# A nanobody against a helical face and tail of a DUF86 protein

A phenylalanine sits where the last helix of this target, a DUF86 domain-containing protein from Bacillota, gives way to its C-terminal tail. Around that aromatic ring lie two helical stretches rich in charged side chains. Nothing here was measured: every structure and every effect on binding was computed.

Target sequence: MVNKDVLRKKVQYIEANLEKLAYLKQLSSQEFIEDFRNIETAKHLLQVSIEAMLDISNHIIARNRWGTPDKSADSIRLLREKGYFSEAEEELFTKMIKFRNRVVDLYHDINEKEVYKILQENLQDFSRFLKSIAKNNFSNPQK

Starting nanobody: QVQLQESGGGLVQPGGSLRLSCAASGTNVSESAMGWYRQAPGKERELVASILTPRLSFYAESVEGRFTISRDNVKNTLYLQMNSLKPEDTAMYYCRDDIKESWGQGTQVTVSS

The predicted pose of the binder on its target:
Amino acid sequence: MVNKDVLRKKVQYIEANLEKLAYLKQLSSQEFIEDFRNIETAKHLLQVSIEAMLDISNHIIARNRWGTPDKSADSIRLLREKGYFSEAEEELFTKMIKFRNRVVDLYHDINEKEVYKILQENLQDFSRFLKSIAKNNFSNPQK
Amino acid sequence: QVQLQESGGGLVQPGGSLRLSCAASGTNVSESAMGWYRQAPGKERELVASILTPRLSFYAESVEGRFTISRDNVKNTLYLQMNSLKPEDTAMYYCRDDIKESWGQGTQVTVSS
Repeated sequence: MVNKDVLRKKVQYIEANLEKLAYLKQLSSQEFIEDFRNIETAKHLLQVSIEAMLDISNHIIARNRWGTPDKSADSIRLLREKGYFSEAEEELFTKMIKFRNRVVDLYHDINEKEVYKILQENLQDFSRFLKSIAKNNFSNPQK
Repeated sequence: QVQLQESGGGLVQPGGSLRLSCAASGTNVSESAMGWYRQAPGKERELVASILTPRLSFYAESVEGRFTISRDNVKNTLYLQMNSLKPEDTAMYYCRDDIKESWGQGTQVTVSS
């Protein structure tokens, strides 16, 4: 059985991070690039938020006994197969995981303009993920 | 020991509105996942609306756009504003703390001409 309080707290963590990222989104491109603290903070918050998405996904998979994913993207595919996400959503979330892997493995190769573009265009992808988690795990009072 | 007390149900004509209240004690509505559920005669209990976090609420498709879930942290009370009511909304409505798995006693909503 999925632990709803654990999920709720992880959802809250991502939401708090999104509020901080939304503050950075409001900066102009010039303002964002001029201060290394904006770039470093954005990279960190994106990374830990994507890690929390994976933690949520793996918790759901483990508690439902749906297997043991070998790679992070396998968790997203499994949830799509179980009806949590559309194929289009799976593609979006997989790109987020690949970005997180680049941040972990290739930190210095992450371009400041790429990070700024993610802030402008992709923060709602987190919200899509969170809505699907809520719908599938909190809408059924008994199973 | 969680106690949930619903009120605000009643008889209303189609197109009308009602506001349900759920007064809570033994739990803090602002720190839990709270929801409204309903059960029509002969049917399974179903989710109507839920607040998971301050920024994340979810609604059943059948009520989206017509119902609004909210809470008042000072009064420790959960609300359901029900607008544009239809006969198919007729049911017993229950408040629930989804984390502590506690139910209220229910309040009846009847929508008929």

Numbering runs sequentially along each chain and follows no antibody scheme. The phenylalanine is the target's F138, and the site also takes in its N-terminal helix (K4 to E19), its C-terminal helix (L130 to K135) and the tail out to K143. Each mutant was made from the current lead, at first the starting nanobody, and compared with it.

## CDR1 and CDR2 along the helices

The first replacement was T53→I in CDR2. The threonine lay against the target's V11, Q12 and E15 and hydrogen-bonded to E15. This mutant was predicted to bind more weakly, and the model could not place it reliably. Isoleucine keeps the branched shape but adds bulk and lacks a hydroxyl, so the glutamate probably lost a polar partner.

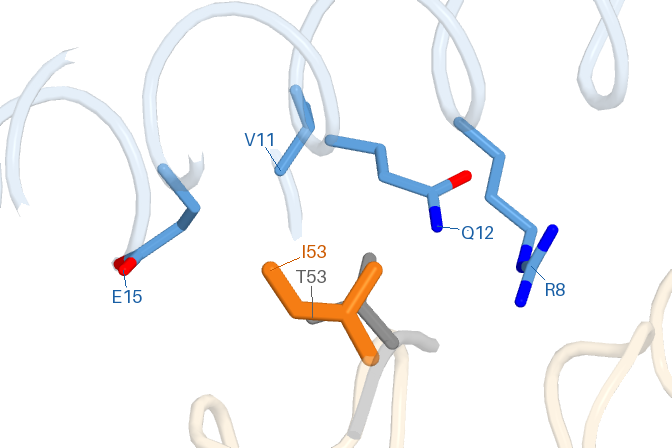
T53→I beside target R8, V11, Q12 and E15, with the old side chain in gray, the new one in orange and target residues in blue. Each close-up shows one of several predicted models, with close polar atoms joined by dashes; the text goes by what most predictions agree on, which may be fewer bonds.

In CDR1, S32→D replaced a serine that only grazed the target's R8. Predicted binding was weaker, with no dependable docking geometry. An aspartate near an arginine looks attractive, but the loop may need a small, neutral residue here to hold its shape.

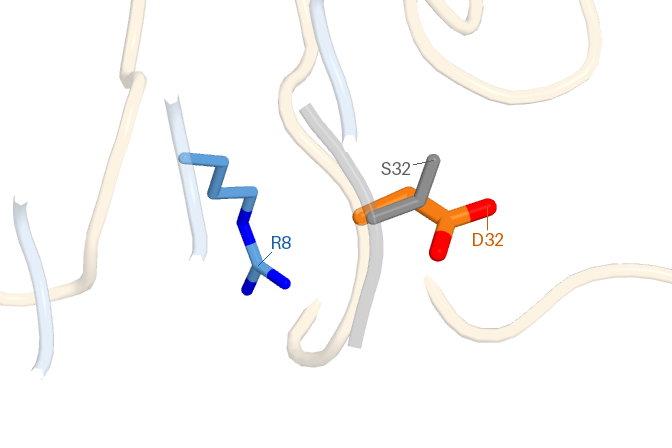
S32→D next to target R8.

F58→Y added a hydroxyl to a CDR2 ring that rested on the target's K135 and S139. Predicted binding was essentially unchanged, so the phenylalanine stayed. Tyrosine kept the K135 contact and lost the one with S139, and its hydroxyl apparently found nothing useful to do.

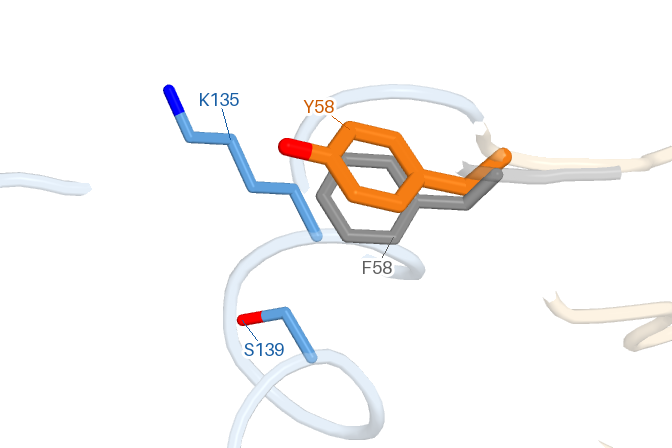
F58→Y with target K135 and S139.

S32→P returned to the serine at the fringe of the target's R8. The mutant was predicted to bind much more weakly and had no trustworthy pose. Proline restricts the backbone and removes its amide hydrogen, which could have distorted CDR1 where the neighboring E31 hydrogen-bonded to R8 through its main chain.

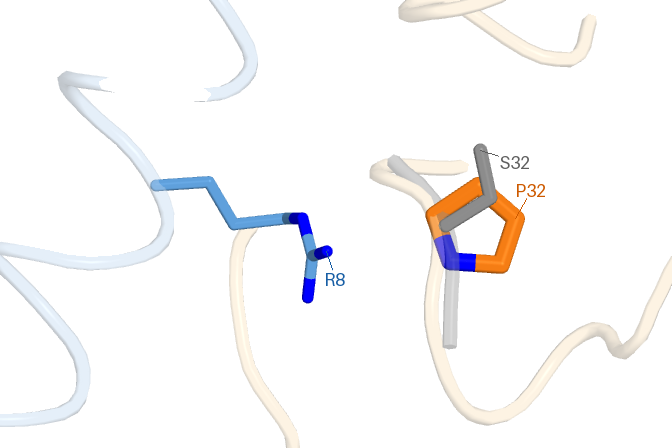
S32→P near target R8.

With T53→R, a long cation took the place of the threonine that touched the target's V11, Q12 and E15. Much weaker binding was predicted, and no convincing complex emerged. Although arginine could in principle pair with E15, this result and the isoleucine together suggest a snug spot suited to a short polar side chain.

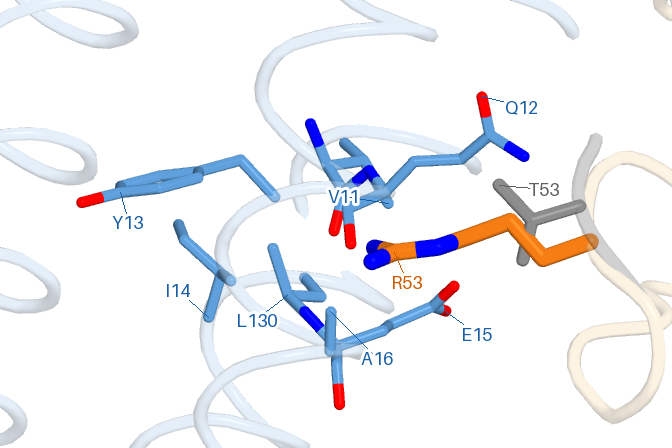
T53→R laid onto the earlier design's pose, among target V11, Q12, Y13, I14, E15, A16 and L130.

## CDR3 and CDR1 around the target's F138

D98→E lengthened a CDR3 aspartate that made only marginal contact with the target's K4 and F138. The prediction showed no real change in binding, and the replacement was not kept. Glutamate did form a salt bridge with K4 and lean on F138. Exposed salt bridges often gain little after the cost of shedding water, which may explain the flat result.

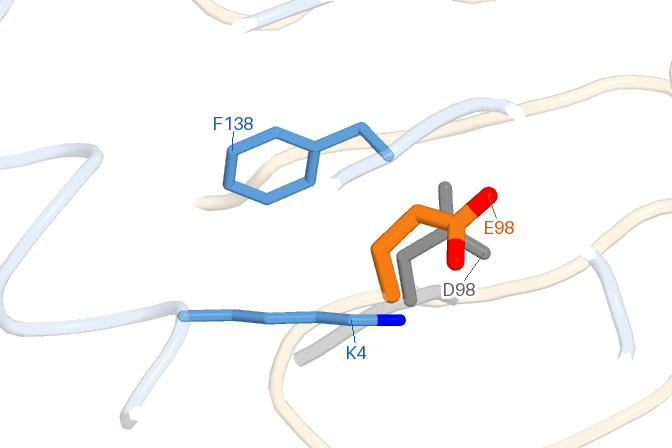
D98→E with target K4 and F138.

A33→F put a ring in CDR1 where an alanine methyl had met the target's F138. This nanobody was predicted to bind far more weakly, and its placement was uncertain. Aromatic stacking needs room, and the alanine's direct contact suggests there was little to spare.

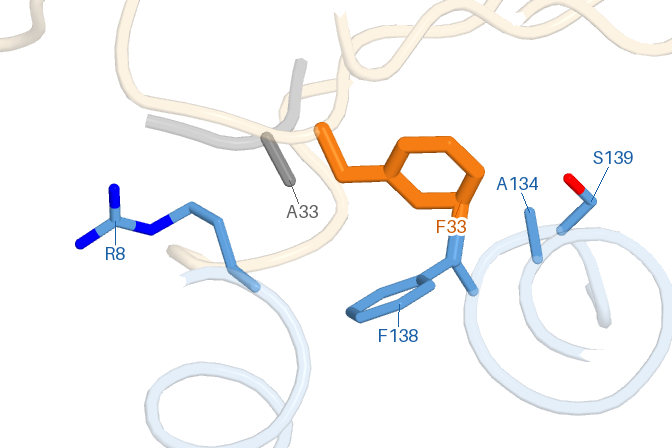
A33→F among target R8, A134, F138 and S139.

A33→L tried an aliphatic side chain at the same contact with the target's F138. Predicted binding was again far weaker, without a reliable pose. Since both hydrophobic replacements fared badly, size was the likely problem: F138 seems to need the space that alanine leaves open.

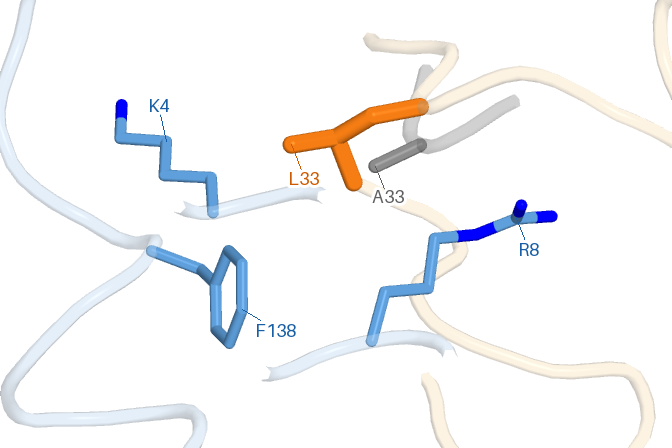
A33→L with target K4, R8 and F138.

## CDR2 against the C-terminal helix

The binder's L56 nestled against the target's L130, K131 and A134, and L56→Y exchanged it for an aromatic. Binding was predicted to be weaker, and the model did not settle on a credible arrangement. A long, flat ring with a polar tip may fit this small nonpolar patch less well than leucine does.

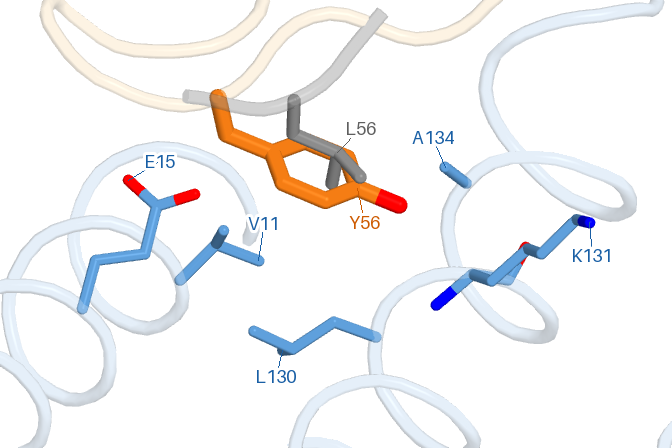
L56→Y surrounded by target V11, E15, L130, K131 and A134.

L52→S shrank a leucine that bridged both target helices, touching R8, V11, A134 and F138 while its backbone hydrogen-bonded to R8. The mutant was predicted to bind more weakly, with its position on the target left in doubt. Serine presumably offered too little nonpolar surface for the hydrophobic center of the site.

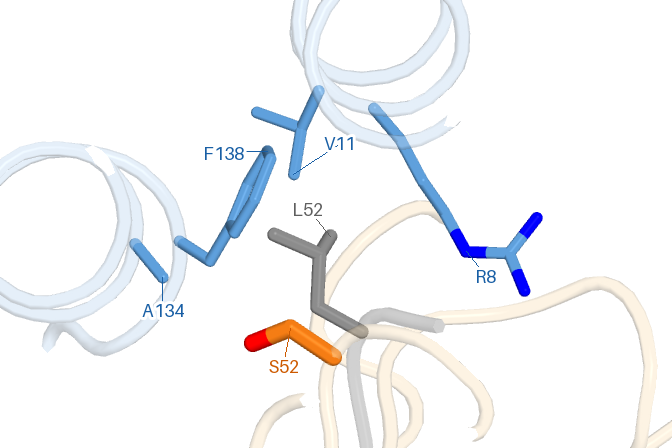
L52→S with target R8, V11, A134 and F138.

Next, L56→R introduced a charge where leucine had covered the target's L130, K131 and A134. Predicted binding became much weaker, and no pose could be trusted. Arginine, like tyrosine, is longer and more polar than leucine, and repulsion from K131 may have added to the mismatch.

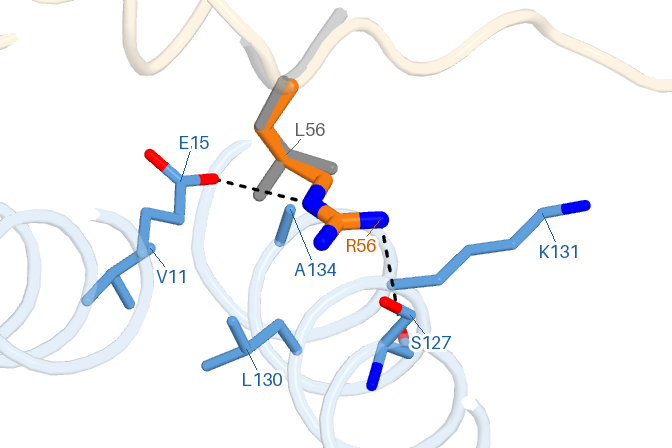
L56→R among target V11, E15, S127, L130, K131 and A134.

F58→L removed the ring that lay on the target's K135 and S139. This mutant was predicted to bind much more tightly and became the current lead. Leucine contacted K131, A134 and K135 along the helix, while the binder's T53 slipped off the target's V11. A compact, branched side chain probably settled between the lysine stems and onto the alanine better than either aromatic could.

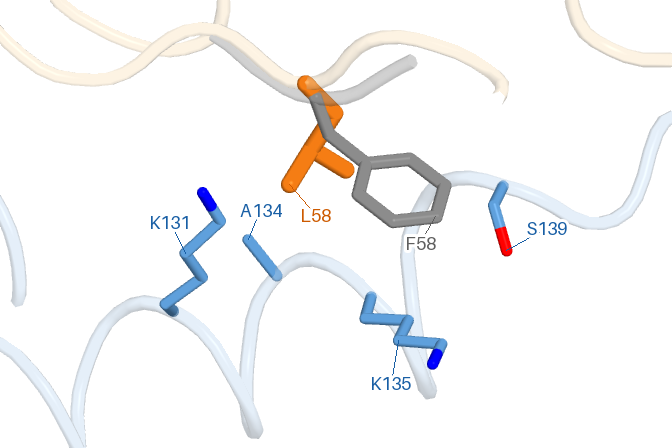
F58→L with target K131, A134, K135 and S139.

On that background, L52→V shortened a leucine that now touched the target's A134 and F138. Predicted binding was stronger, and the double mutant F58→L + L52→V took over as the current lead. Valine gave up A134 but kept F138, its backbone hydrogen-bonded to R8, and the binder's T53 regained the target's V11. Unlike the serine tried on the starting design, valine is hydrophobic, so it may have let CDR2 sit closer while still covering F138.

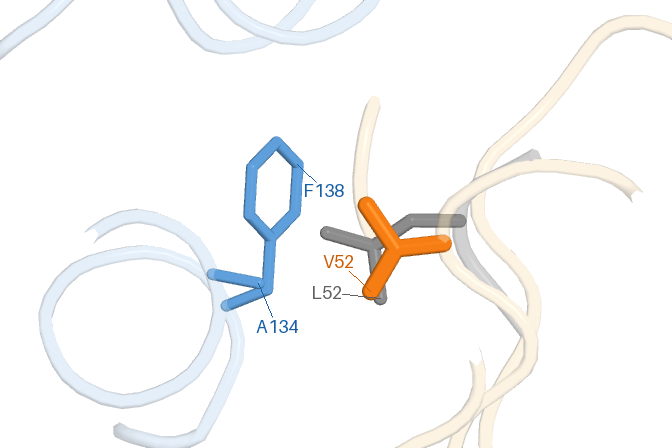
L52→V beside target A134 and F138.

## The basic side chains and the tail

At CDR3, I99→R replaced an isoleucine lying across the target's K4 and D5. The result was weaker predicted binding. Arginine touched D5 without forming a salt bridge and lost K4. Elsewhere, the binder's D98 paired with K4 and its R96 moved away from that like charge, but S32 lost a backbone hydrogen bond to the target's R8. The lost packing and hydrogen bond seem to have outweighed the electrostatic gains.

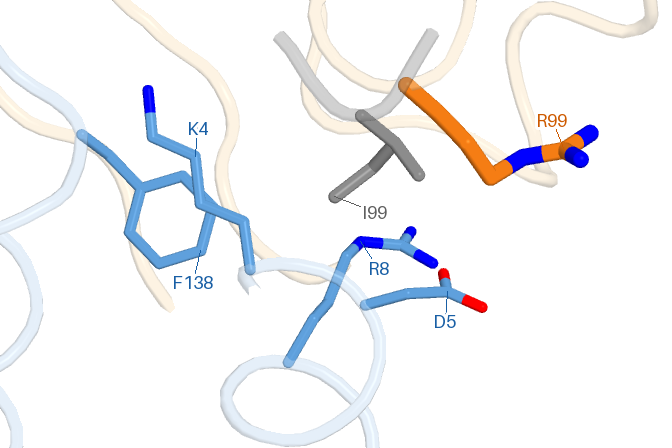
I99→R with target K4, D5, R8 and F138.

S32→P was then tried on the current lead, where the serine's backbone hydrogen-bonded to the target's R8. Here too, the mutant was predicted to bind far more weakly. Proline made only glancing contact with R8, and the binder's S30 also lost its backbone bond to that arginine. This supports the idea that position 32 sets the loop shape that presents the CDR1 main chain to R8.

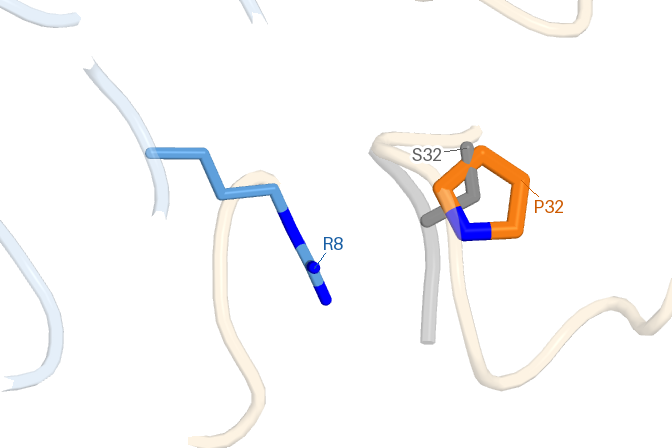
S32→P in the current lead, next to target R8.

L58→G deleted the side chain that fitted against the target's K131, A134 and K135. Much weaker predicted binding followed. Glycine held no lasting contact, the binder's E31 lost its backbone bond to R8, and its R55 no longer lay against the target's E15. Leucine's advantage over the aromatics was therefore unlikely to be mere relief of crowding, as its own packing appeared to steady the wider interface.

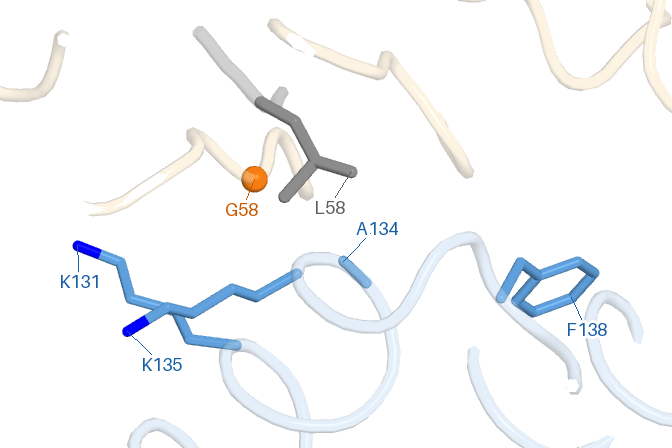
L58→G with target K131, A134, K135 and F138.

D98→Q put a neutral amide in place of the aspartate that skimmed the target's K4 and F138. The mutant was predicted to bind more tightly and became the current lead. Glutamine rested on F138 and hydrogen-bonded to its backbone. The binder's Y37 gained a hydrogen bond to the backbone of the target's S139, and its R96 did the same with N140 and P141. Glutamate had offered similar reach without benefit on the starting design, so the amide's ability to donate a hydrogen bond probably mattered, though the backgrounds differed.

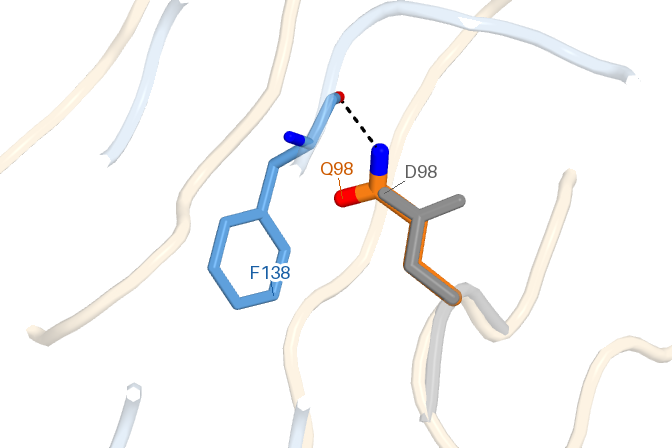
D98→Q against target F138.

## What this surface wants from a binder

The best design carried L52→V + F58→L + D98→Q. It was predicted to bind much more tightly than the starting nanobody, with a confidently modelled interface.

Final nanobody: QVQLQESGGGLVQPGGSLRLSCAASGTNVSESAMGWYRQAPGKERELVASIVTPRLSLYAESVEGRFTISRDNVKNTLYLQMNSLKPEDTAMYYCRDQIKESWGQGTQVTVSS

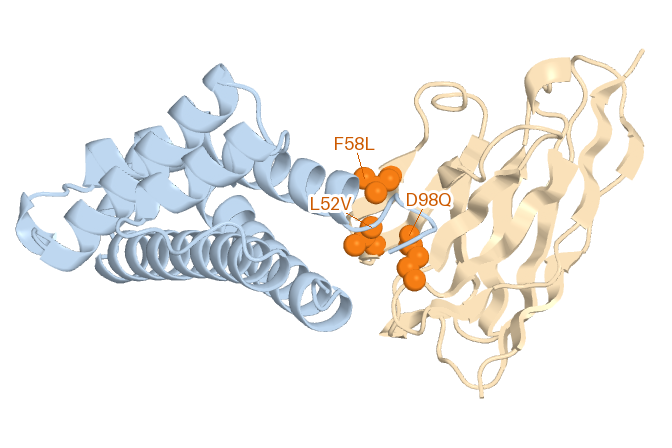
The final complex, with the target in pale blue, the binder in pale orange and side chains that differ from the start as orange spheres.

The predictions favor a close, mostly aliphatic fit around the target's F138 and C-terminal helix. On the binder, that means alanine at 33, valine at 52, and leucine at 56 and 58, with L58 giving the largest predicted gain and reaching F138 in the final model.

Along the N-terminal helix, they favor a short hydrogen-bonding threonine at binder position 53 for the target's E15, isoleucine at 99 over K4 and D5, and serine at 32, so that the backbone of binder residues 30 to 32 can engage R8. The binder's R55 formed a salt bridge with the target's E19, but was never varied.

For the tail, the predictions favor hydrogen-bond donors aimed at the target's backbone, supplied by the binder's Q98, R96 and Y37, of which only position 98 was varied. They disfavor added bulk at 33, 53 and 56, proline at 32, serine at 52 and glycine at 58. Adding a charge just because an opposite one lies nearby is also best avoided, since no charged replacement strengthened predicted binding.